Biochemist: The target is a bacterial RelE/ParE family toxin from a type II toxin-antitoxin system: MTWKIEYPYEDVEQFILKLPAGLSAKYFHLTDLMIEFGANLGMPHTKPMSTGLFELRVKGKEGIARVFYCTKVGKRIIMLHGFIKKTPKTPSKDLRKAERRFKEVKDET

The starting binder is a nanobody: EVQLLESGGGEVQPGGSLRLSCAASGFTVSDSEMHWYRQAPGKQREWVSTILDDGDIYYAESVKGRFTISRDNAKNTLYLQMSSLRAEDTAVYYCARIDLDPPPSAVWGQGTLVTVKP

Backbone model:
């Protein structure tokens, strides 16, 4: 069966819905591939951060968005945190938020 | 019709080398975003390496320095040269083309088994 994408955090879903049109289109193209192909598409589109935690990398004419996500049993992809990239490095606050939410999701069954 | 066919897998001792091939038809490898993936028994598929149409190359950290991705435009073939092989490299290896132009698509082959004997 195909993979399923879940949005347990409302702020992430709202972030996706408010993306500029070009970034939004690229985001959904990538998630369409993840639904069929799985979570680990690979560079340049996804970057593994730690065991089970990934960064989706969305580049378009409006800029760059990053969305952290993880995987769970049953072919589930869980979107954890998204932000607009302003600098070459991921800000530590965004990574910490994603890691905290990763732990929350991993502790659930 | 777009098709990919992997070959070159087999059994090898630790520290050994193998060269995998991925013959493509129905499209031009040098104009495409091409990837290698692998899947060990009981594990999720793992990304291994990427070569882009402009020649940019990426590797997963676990294989960096040991594997080399390349292509031969005349033969329309993608390669993965594997060296310093380890037991954890045992897997079925797949090549794939990913196309993000609408509509986005991916095509992958049947896979070729690499077994690194203890």
């Amino acid at each position: 069966m195909t993979w399923k994408i879940e949005y347990p955090y409302e702020d992430v879903e709202q972030f996706i819905l408010k993306l500029p049109a070009g970034l939004s289109a690229k985001y959904f193209h990538l998630t369409d591939l993840m639904i069929e192909f799985g979570a680990n598409l690979g560079m340049p589109h996804t970057k593994p951060m730690s065991t089970g935690l990934f960064e989706l990398r969305v580049k378009g004419k409006e800029g760059i968005a990053r969305v952290f996500y993880c995987t769970k049993v049953g072919k589930r992809i869980i979107m954890l945190h998204g932000f607009i990239k302003k600098t070459p490095k991921t800000p530590s606050k965004d990574l910490r938020k994603a890691e905290r939410r990763f732990k929350e999701v991993k502790d659930e069954t | 019709e777009v098709q990919l066919l992997e070959s070159g897998g087999g059994e090898v001792q630790p520290g050994g080398s193998l060269r995998l091939s991925c013959a493509a038809s129905g499209f031009t490898v040098s104009d495409s975003e091409m990837h290698w993936y692998r899947q060990a028994p009981g594990k999720q598929r793992e990304w291994v390496s990427t070569i882009l149409d402009d020649g940019d190359i990426y590797y997963a950290e676990s294989v960096k320095g040991r594997f080399t991705i390349s292509r031969d435009n005349a033969k329309n073939t993608l390669y993965l040269q594997m060296s310093s092989l380890r037991a954890e490299d045992t897997a079925v290896y797949y090549c794939a083309r990913i196309d993000l132009d609408p509509p986005p698509s991916a095509v992958w082959g049947q896979g070729t088994l690499v077994t690194v004997k203890p």

Where do they meet?

Structural biologist: At the target's helical His29, Leu30, Leu33 and Phe37, and its loop from Leu41 to His45. The binder's CDR3 covers the helix, CDR1 and CDR2 meet the loop, and framework residues touch both. Numbering is sequential along each chain, not an antibody scheme. All structures and binding effects here are predictions, so experiments might show something different.

Biochemist: Our reference is the best design so far, initially this one. Its Glu33 packs against and hydrogen-bonds to target His45. Does threonine in place of Glu33 leave affinity intact?

Structural biologist: No, predicted affinity drops sharply, and no reliable binding geometry emerges. Threonine is probably too short to reach the histidine.

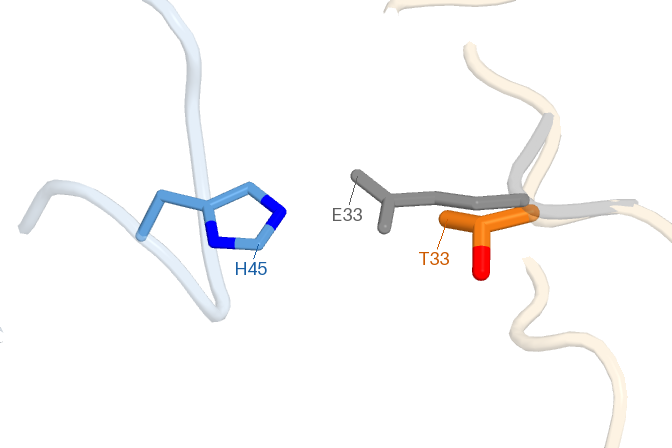
Threonine in place of Glu33, overlaid on the reference near His45, with the old side chain gray, the new orange and target residues blue. Only one of the repeated predictions is pictured each time, with dashes for its possible hydrogen bonds; the description keeps to bonds found in a majority of the models.

Biochemist: Ala96 in CDR3 has no steady target contact. Does histidine in place of Ala96 make a stronger or weaker binder?

Structural biologist: A much weaker one, as modelled, with uncertain placement. No lost contact explains it; perhaps the ring lacks room.

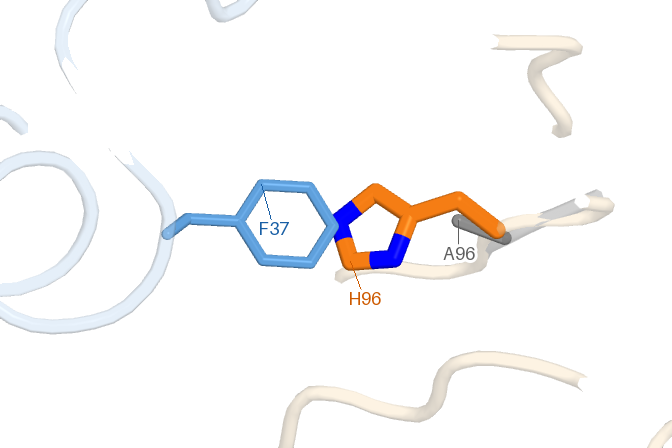
Histidine in place of Ala96, overlaid on the reference near target Phe37.

Biochemist: Pro102 in CDR3 rests against target His29. Is asparagine in place of Pro102 predicted to strengthen or weaken binding?

Structural biologist: Neither; predicted binding stays about the same, so proline remains. Asparagine still meets His29. Binder Leu100 gains a backbone hydrogen bond to that histidine and binder Trp47 picks up target Leu41, while binder Arg45 loses its bond to target Phe37's backbone. These shifts may cancel.

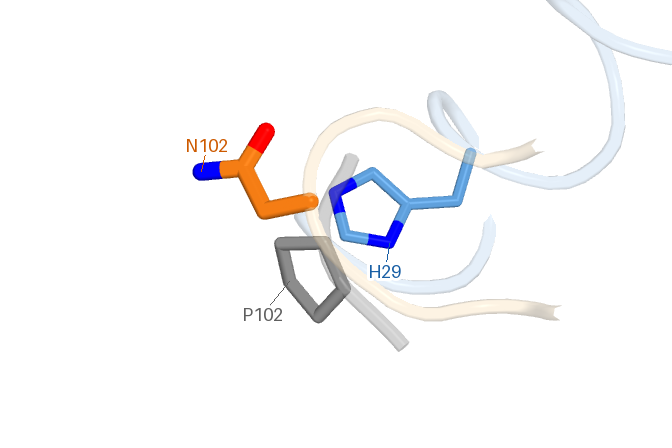
Asparagine in place of Pro102, beside target His29.

Biochemist: Tyr58 in CDR2 lies against target Met43 and Pro44. Does tryptophan in place of Tyr58 preserve affinity?

Structural biologist: No, computed affinity falls steeply, leaving no dependable pose. The larger ring may not fit against this loop.

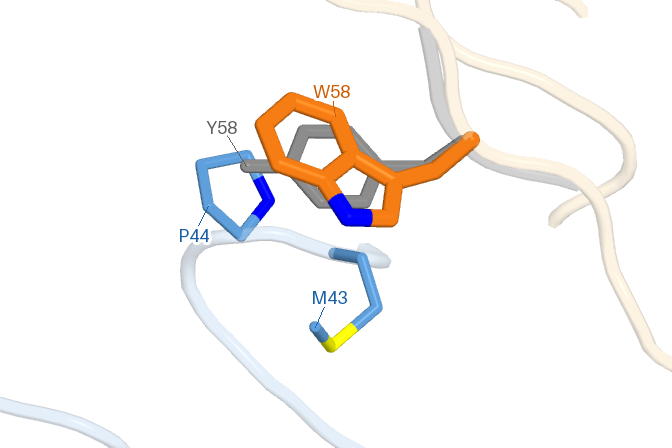
Tryptophan in place of Tyr58, overlaid on the reference near target Met43 and Pro44.

Biochemist: Back to target His45's partner: is the mutant with asparagine in place of Glu33 stronger or weaker?

Structural biologist: Far weaker in the prediction, with its contacts unresolved. A shorter, neutral amide apparently cannot replace glutamate's carboxylate.

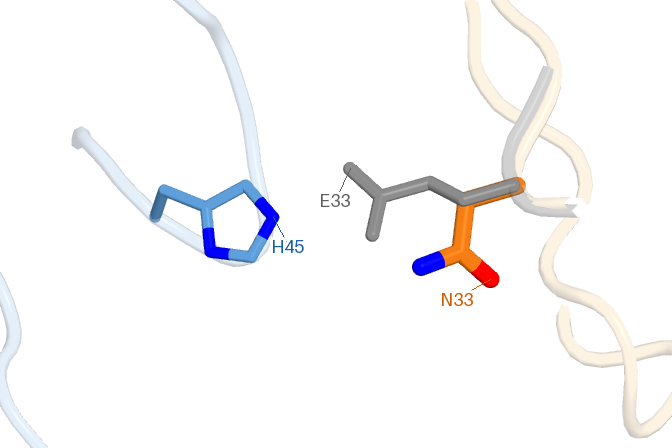
Asparagine in place of Glu33, overlaid on the reference near target His45.

Biochemist: Now combine asparagine in place of Glu33, tryptophan in place of Tyr58 and isoleucine in place of Pro102. The originals touch the target's loop and His29. Should binding strengthen or weaken?

Structural biologist: It is predicted to weaken greatly, without a clear docking arrangement. The first two mutations are each damaging alone, so isoleucine cannot be judged.

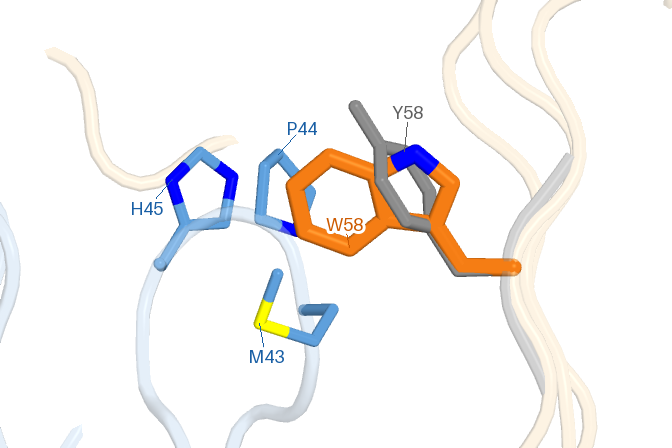
Tryptophan in place of Tyr58 in the triple mutant, overlaid near target Met43, Pro44 and His45.

Biochemist: Leu52 in CDR2 touches target Pro44. Does affinity hold with tyrosine in place of Leu52?

Structural biologist: No, modelled affinity plunges, and the binder's position becomes uncertain. An aromatic ring may crowd the loop.

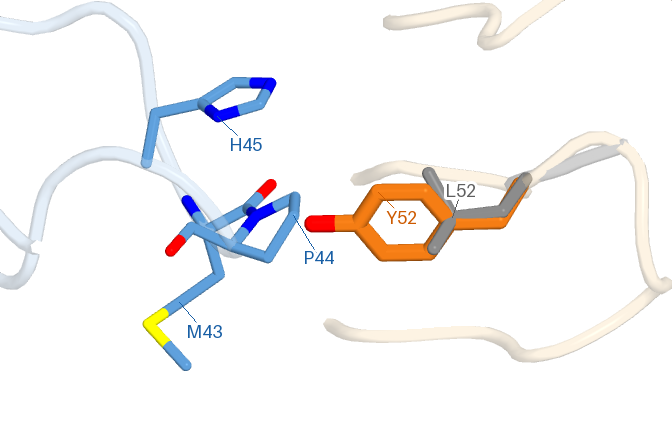
Tyrosine in place of Leu52, overlaid on the reference near target Met43, Pro44 and His45.

Biochemist: Binder His35 grazes target Leu41 and Met43, binder Thr50 hydrogen-bonds to Met43's backbone, and binder Ile98 skims target Leu33 and Leu41. With glutamate in place of His35, isoleucine in place of Thr50 and glutamine in place of Ile98, is the binder stronger or weaker?

Structural biologist: Much weaker, by prediction, with no trustworthy complex. Polar groups beside hydrophobic target residues could be costly, but no mutation can be singled out.

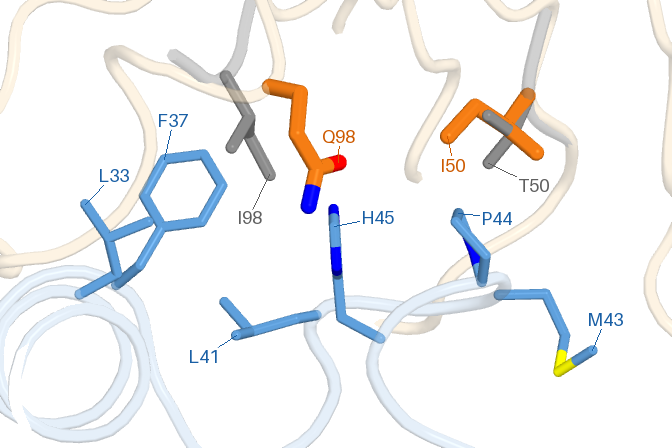
Glutamine in place of Ile98 and isoleucine in place of Thr50, overlaid near target Leu33, Phe37, Leu41 and Met43.

Biochemist: Pro104 in CDR3 sits against target His29 and Leu33. Would glutamate in place of Pro104 strengthen or weaken binding?

Structural biologist: It is predicted to weaken it severely, with no settled pose. Proline may shape CDR3, and glutamate would bring negative charge near target Asp32 and Glu36.

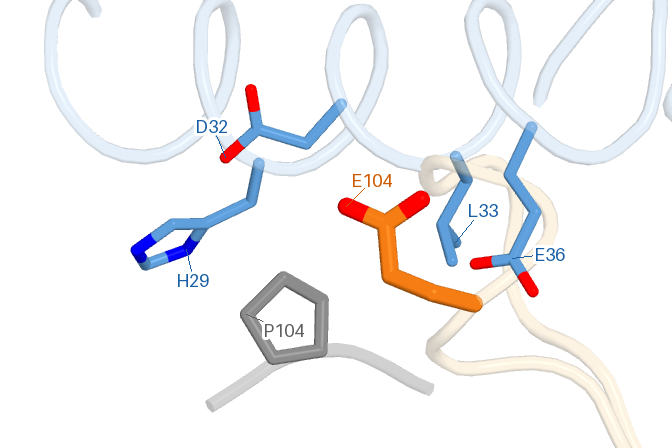
Glutamate in place of Pro104, overlaid near target His29, Asp32, Leu33 and Glu36.

Biochemist: Take glutamine in place of Leu52, glutamate in place of Asp53 and leucine in place of Ile98. Leu52 meets target Pro44, Asp53 has no steady partner, and Ile98 only brushes the target. Is affinity unchanged?

Structural biologist: No, predicted affinity actually increases, and this mutant becomes the reference. Gln52 retains the Pro44 contact, Glu53 still lacks a partner, and Leu98 now packs against target Phe37. Leucine's different branching may suit that ring, though the three effects are not separated.

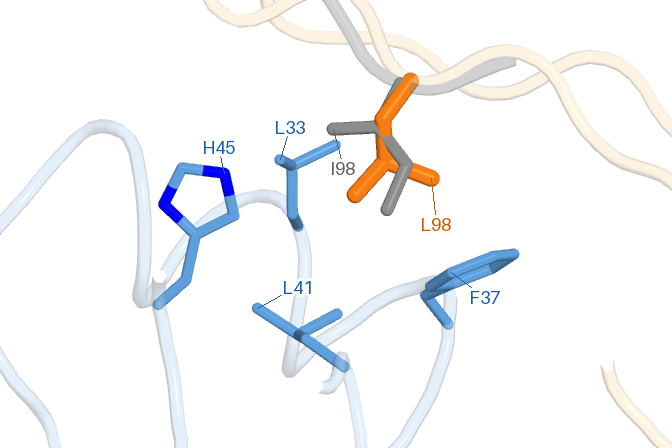
Leucine in place of Ile98, with target Leu33, Phe37, Leu41 and His45.

Biochemist: Next come tryptophan in place of Glu33, isoleucine in place of Gln52 and methionine in place of Leu98, at positions touching target His45, Pro44 and Phe37 respectively. A stronger binder or a weaker one?

Structural biologist: A far weaker one, as computed, with no reliable contacts to inspect. Losing glutamate could suffice, given the earlier mutants.

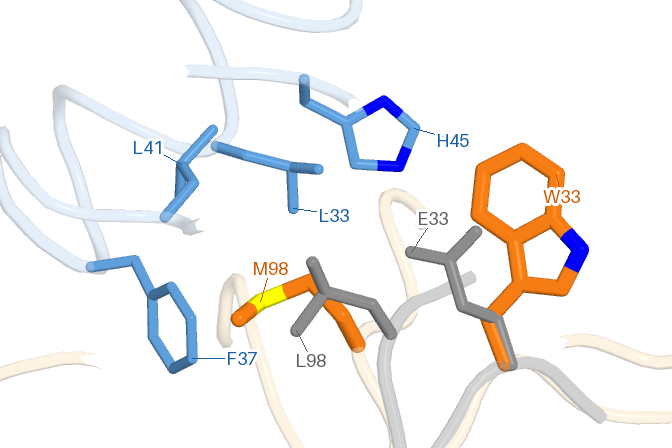
Tryptophan in place of Glu33 and methionine in place of Leu98, overlaid near target Leu33, Phe37, Leu41 and His45.

Biochemist: Is tryptophan in place of Gln52, target Pro44's partner, expected to strengthen or weaken binding?

Structural biologist: It is expected to weaken it greatly, and the docking is uncertain. Like tyrosine, it suggests limited room here.

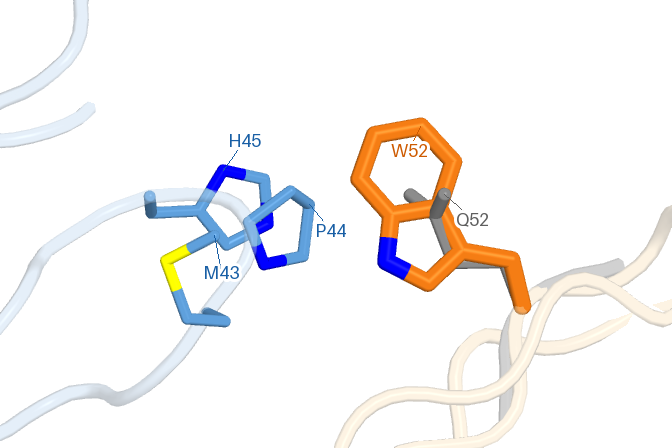
Tryptophan in place of Gln52, overlaid on the reference near target Met43, Pro44 and His45.

Biochemist: Consider asparagine in place of Glu33, tyrosine in place of Pro102 and lysine in place of Ala106. The originals contact target His45, His29 and Phe37 respectively. Does affinity stay intact?

Structural biologist: No, predicted affinity drops heavily, without a credible pose. Asparagine was already harmful alone, which obscures the other two.

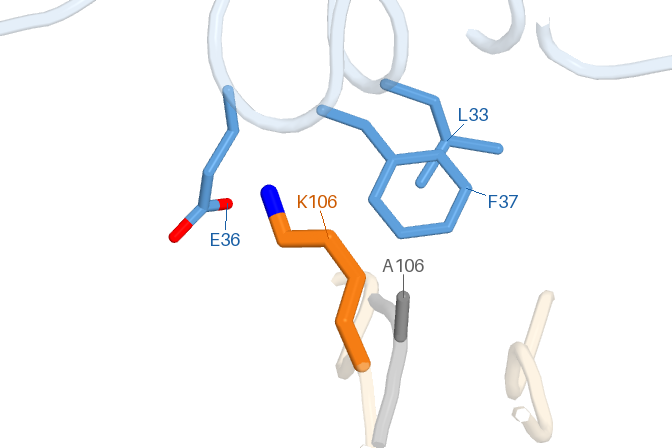
Lysine in place of Ala106 in the triple mutant, overlaid near target Leu33, Glu36 and Phe37.

Biochemist: With only leucine in place of Ala106, that CDR3 contact with target Phe37, is the binder stronger or weaker?

Structural biologist: Much weaker, as modelled, and it cannot be placed with confidence. The space beside Phe37 probably suits only a small side chain.

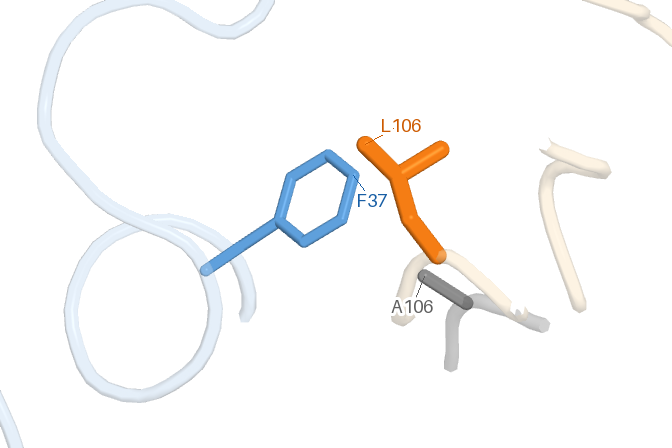
Leucine in place of Ala106, overlaid on the reference near target Phe37.

Biochemist: Leu100 in CDR3 nestles among target Leu30, Leu33 and His45. Should glycine in place of Leu100 strengthen or weaken binding?

Structural biologist: It is predicted to weaken it drastically, leaving the geometry undefined. Glycine likely removes a hydrophobic anchor and loosens CDR3.

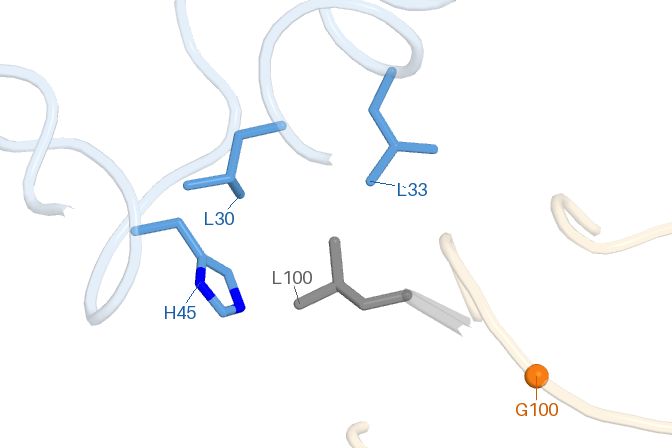
Glycine in place of Leu100, overlaid on the reference near target Leu30, Leu33 and His45.

Biochemist: Does aspartate in place of Glu33, which hydrogen-bonds to target His45, preserve affinity?

Structural biologist: No, computed affinity falls sharply, and the pose is unreliable. Aspartate keeps the charge but is one carbon shorter, so reach seems to matter.

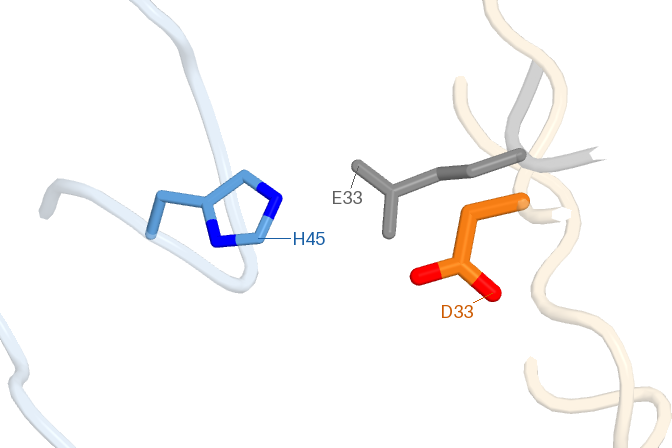
Aspartate in place of Glu33, with target His45.

Biochemist: Thr50 in CDR2 hydrogen-bonds to target Met43's backbone. Does valine in place of Thr50 give a stronger or weaker binder?

Structural biologist: Neither; it is predicted to bind about equally, and threonine stays. The similarly shaped valine loses the bond and only brushes target Met43 and Pro44, suggesting that bond adds little.

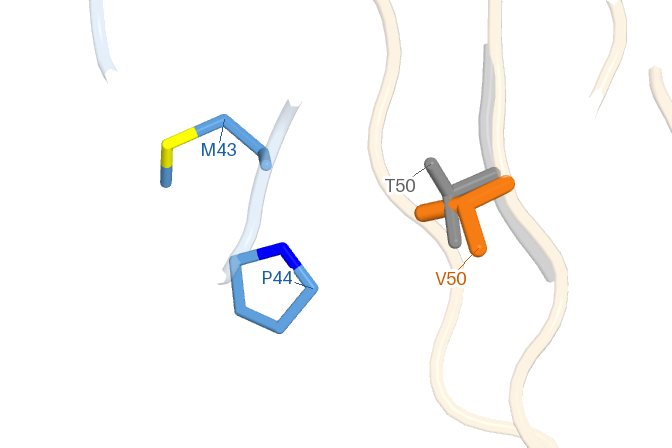
Valine in place of Thr50, with target Met43 and Pro44.

Biochemist: Asp54 in CDR2 makes no consistent target contact. Is serine in place of Asp54 predicted to strengthen or weaken binding?

Structural biologist: Predicted to strengthen it, making this the reference. Serine has no steady partner either, although framework Gln44 now meets target Trp3. The local contacts do not explain the gain.

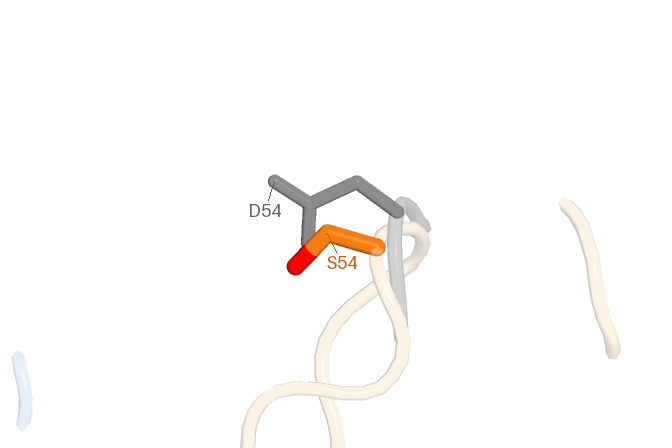
Serine in place of Asp54, with no target residue close enough to show.

Biochemist: Which design is best overall?

Structural biologist: The one with glutamine in place of Leu52, glutamate in place of Asp53, serine in place of Asp54 and leucine in place of Ile98. Its predicted binding is far better than the starting design's, with moderate confidence in the interface.

Its sequence is: EVQLLESGGGEVQPGGSLRLSCAASGFTVSDSEMHWYRQAPGKQREWVSTIQESGDIYYAESVKGRFTISRDNAKNTLYLQMSSLRAEDTAVYYCARLDLDPPPSAVWGQGTLVTVKP

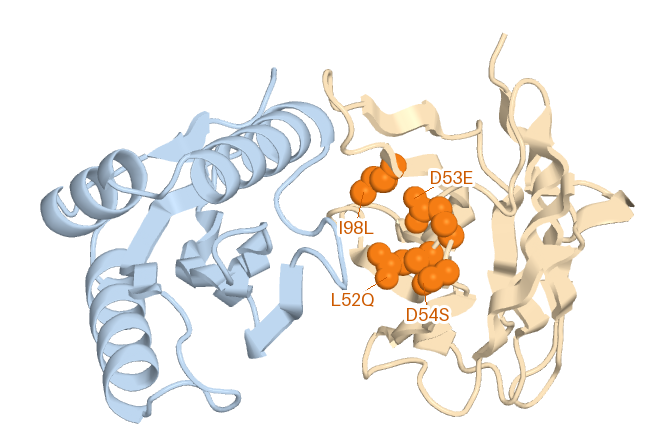
The final complex, with the target pale blue, the binder pale orange and the changed side chains as orange spheres.

Biochemist: So what does this target want from a binder?

Structural biologist: Against the target's helix, the predictions favor closely fitted nonpolar residues: binder Leu100 against Leu30 and Leu33, binder Pro104 against His29 and Leu33, and the binder's small Ala106, probably helped by Leu98, against Phe37. Along the target's loop, they favor binder Glu33 reaching His45, binder Tyr58 against Met43 and Pro44, and a medium-sized side chain at 52. Framework Tyr37, Gln44, Trp47 and Trp108 add contacts but are untested.

The binder tolerates valine at 50 and asparagine at 102, and serine is favored over aspartate at 54. The predictions argue against shortening Glu33, stripping Leu100's side chain, putting glutamate at 104, placing aromatic rings at 52, or adding bulk at 58, 96 or 106.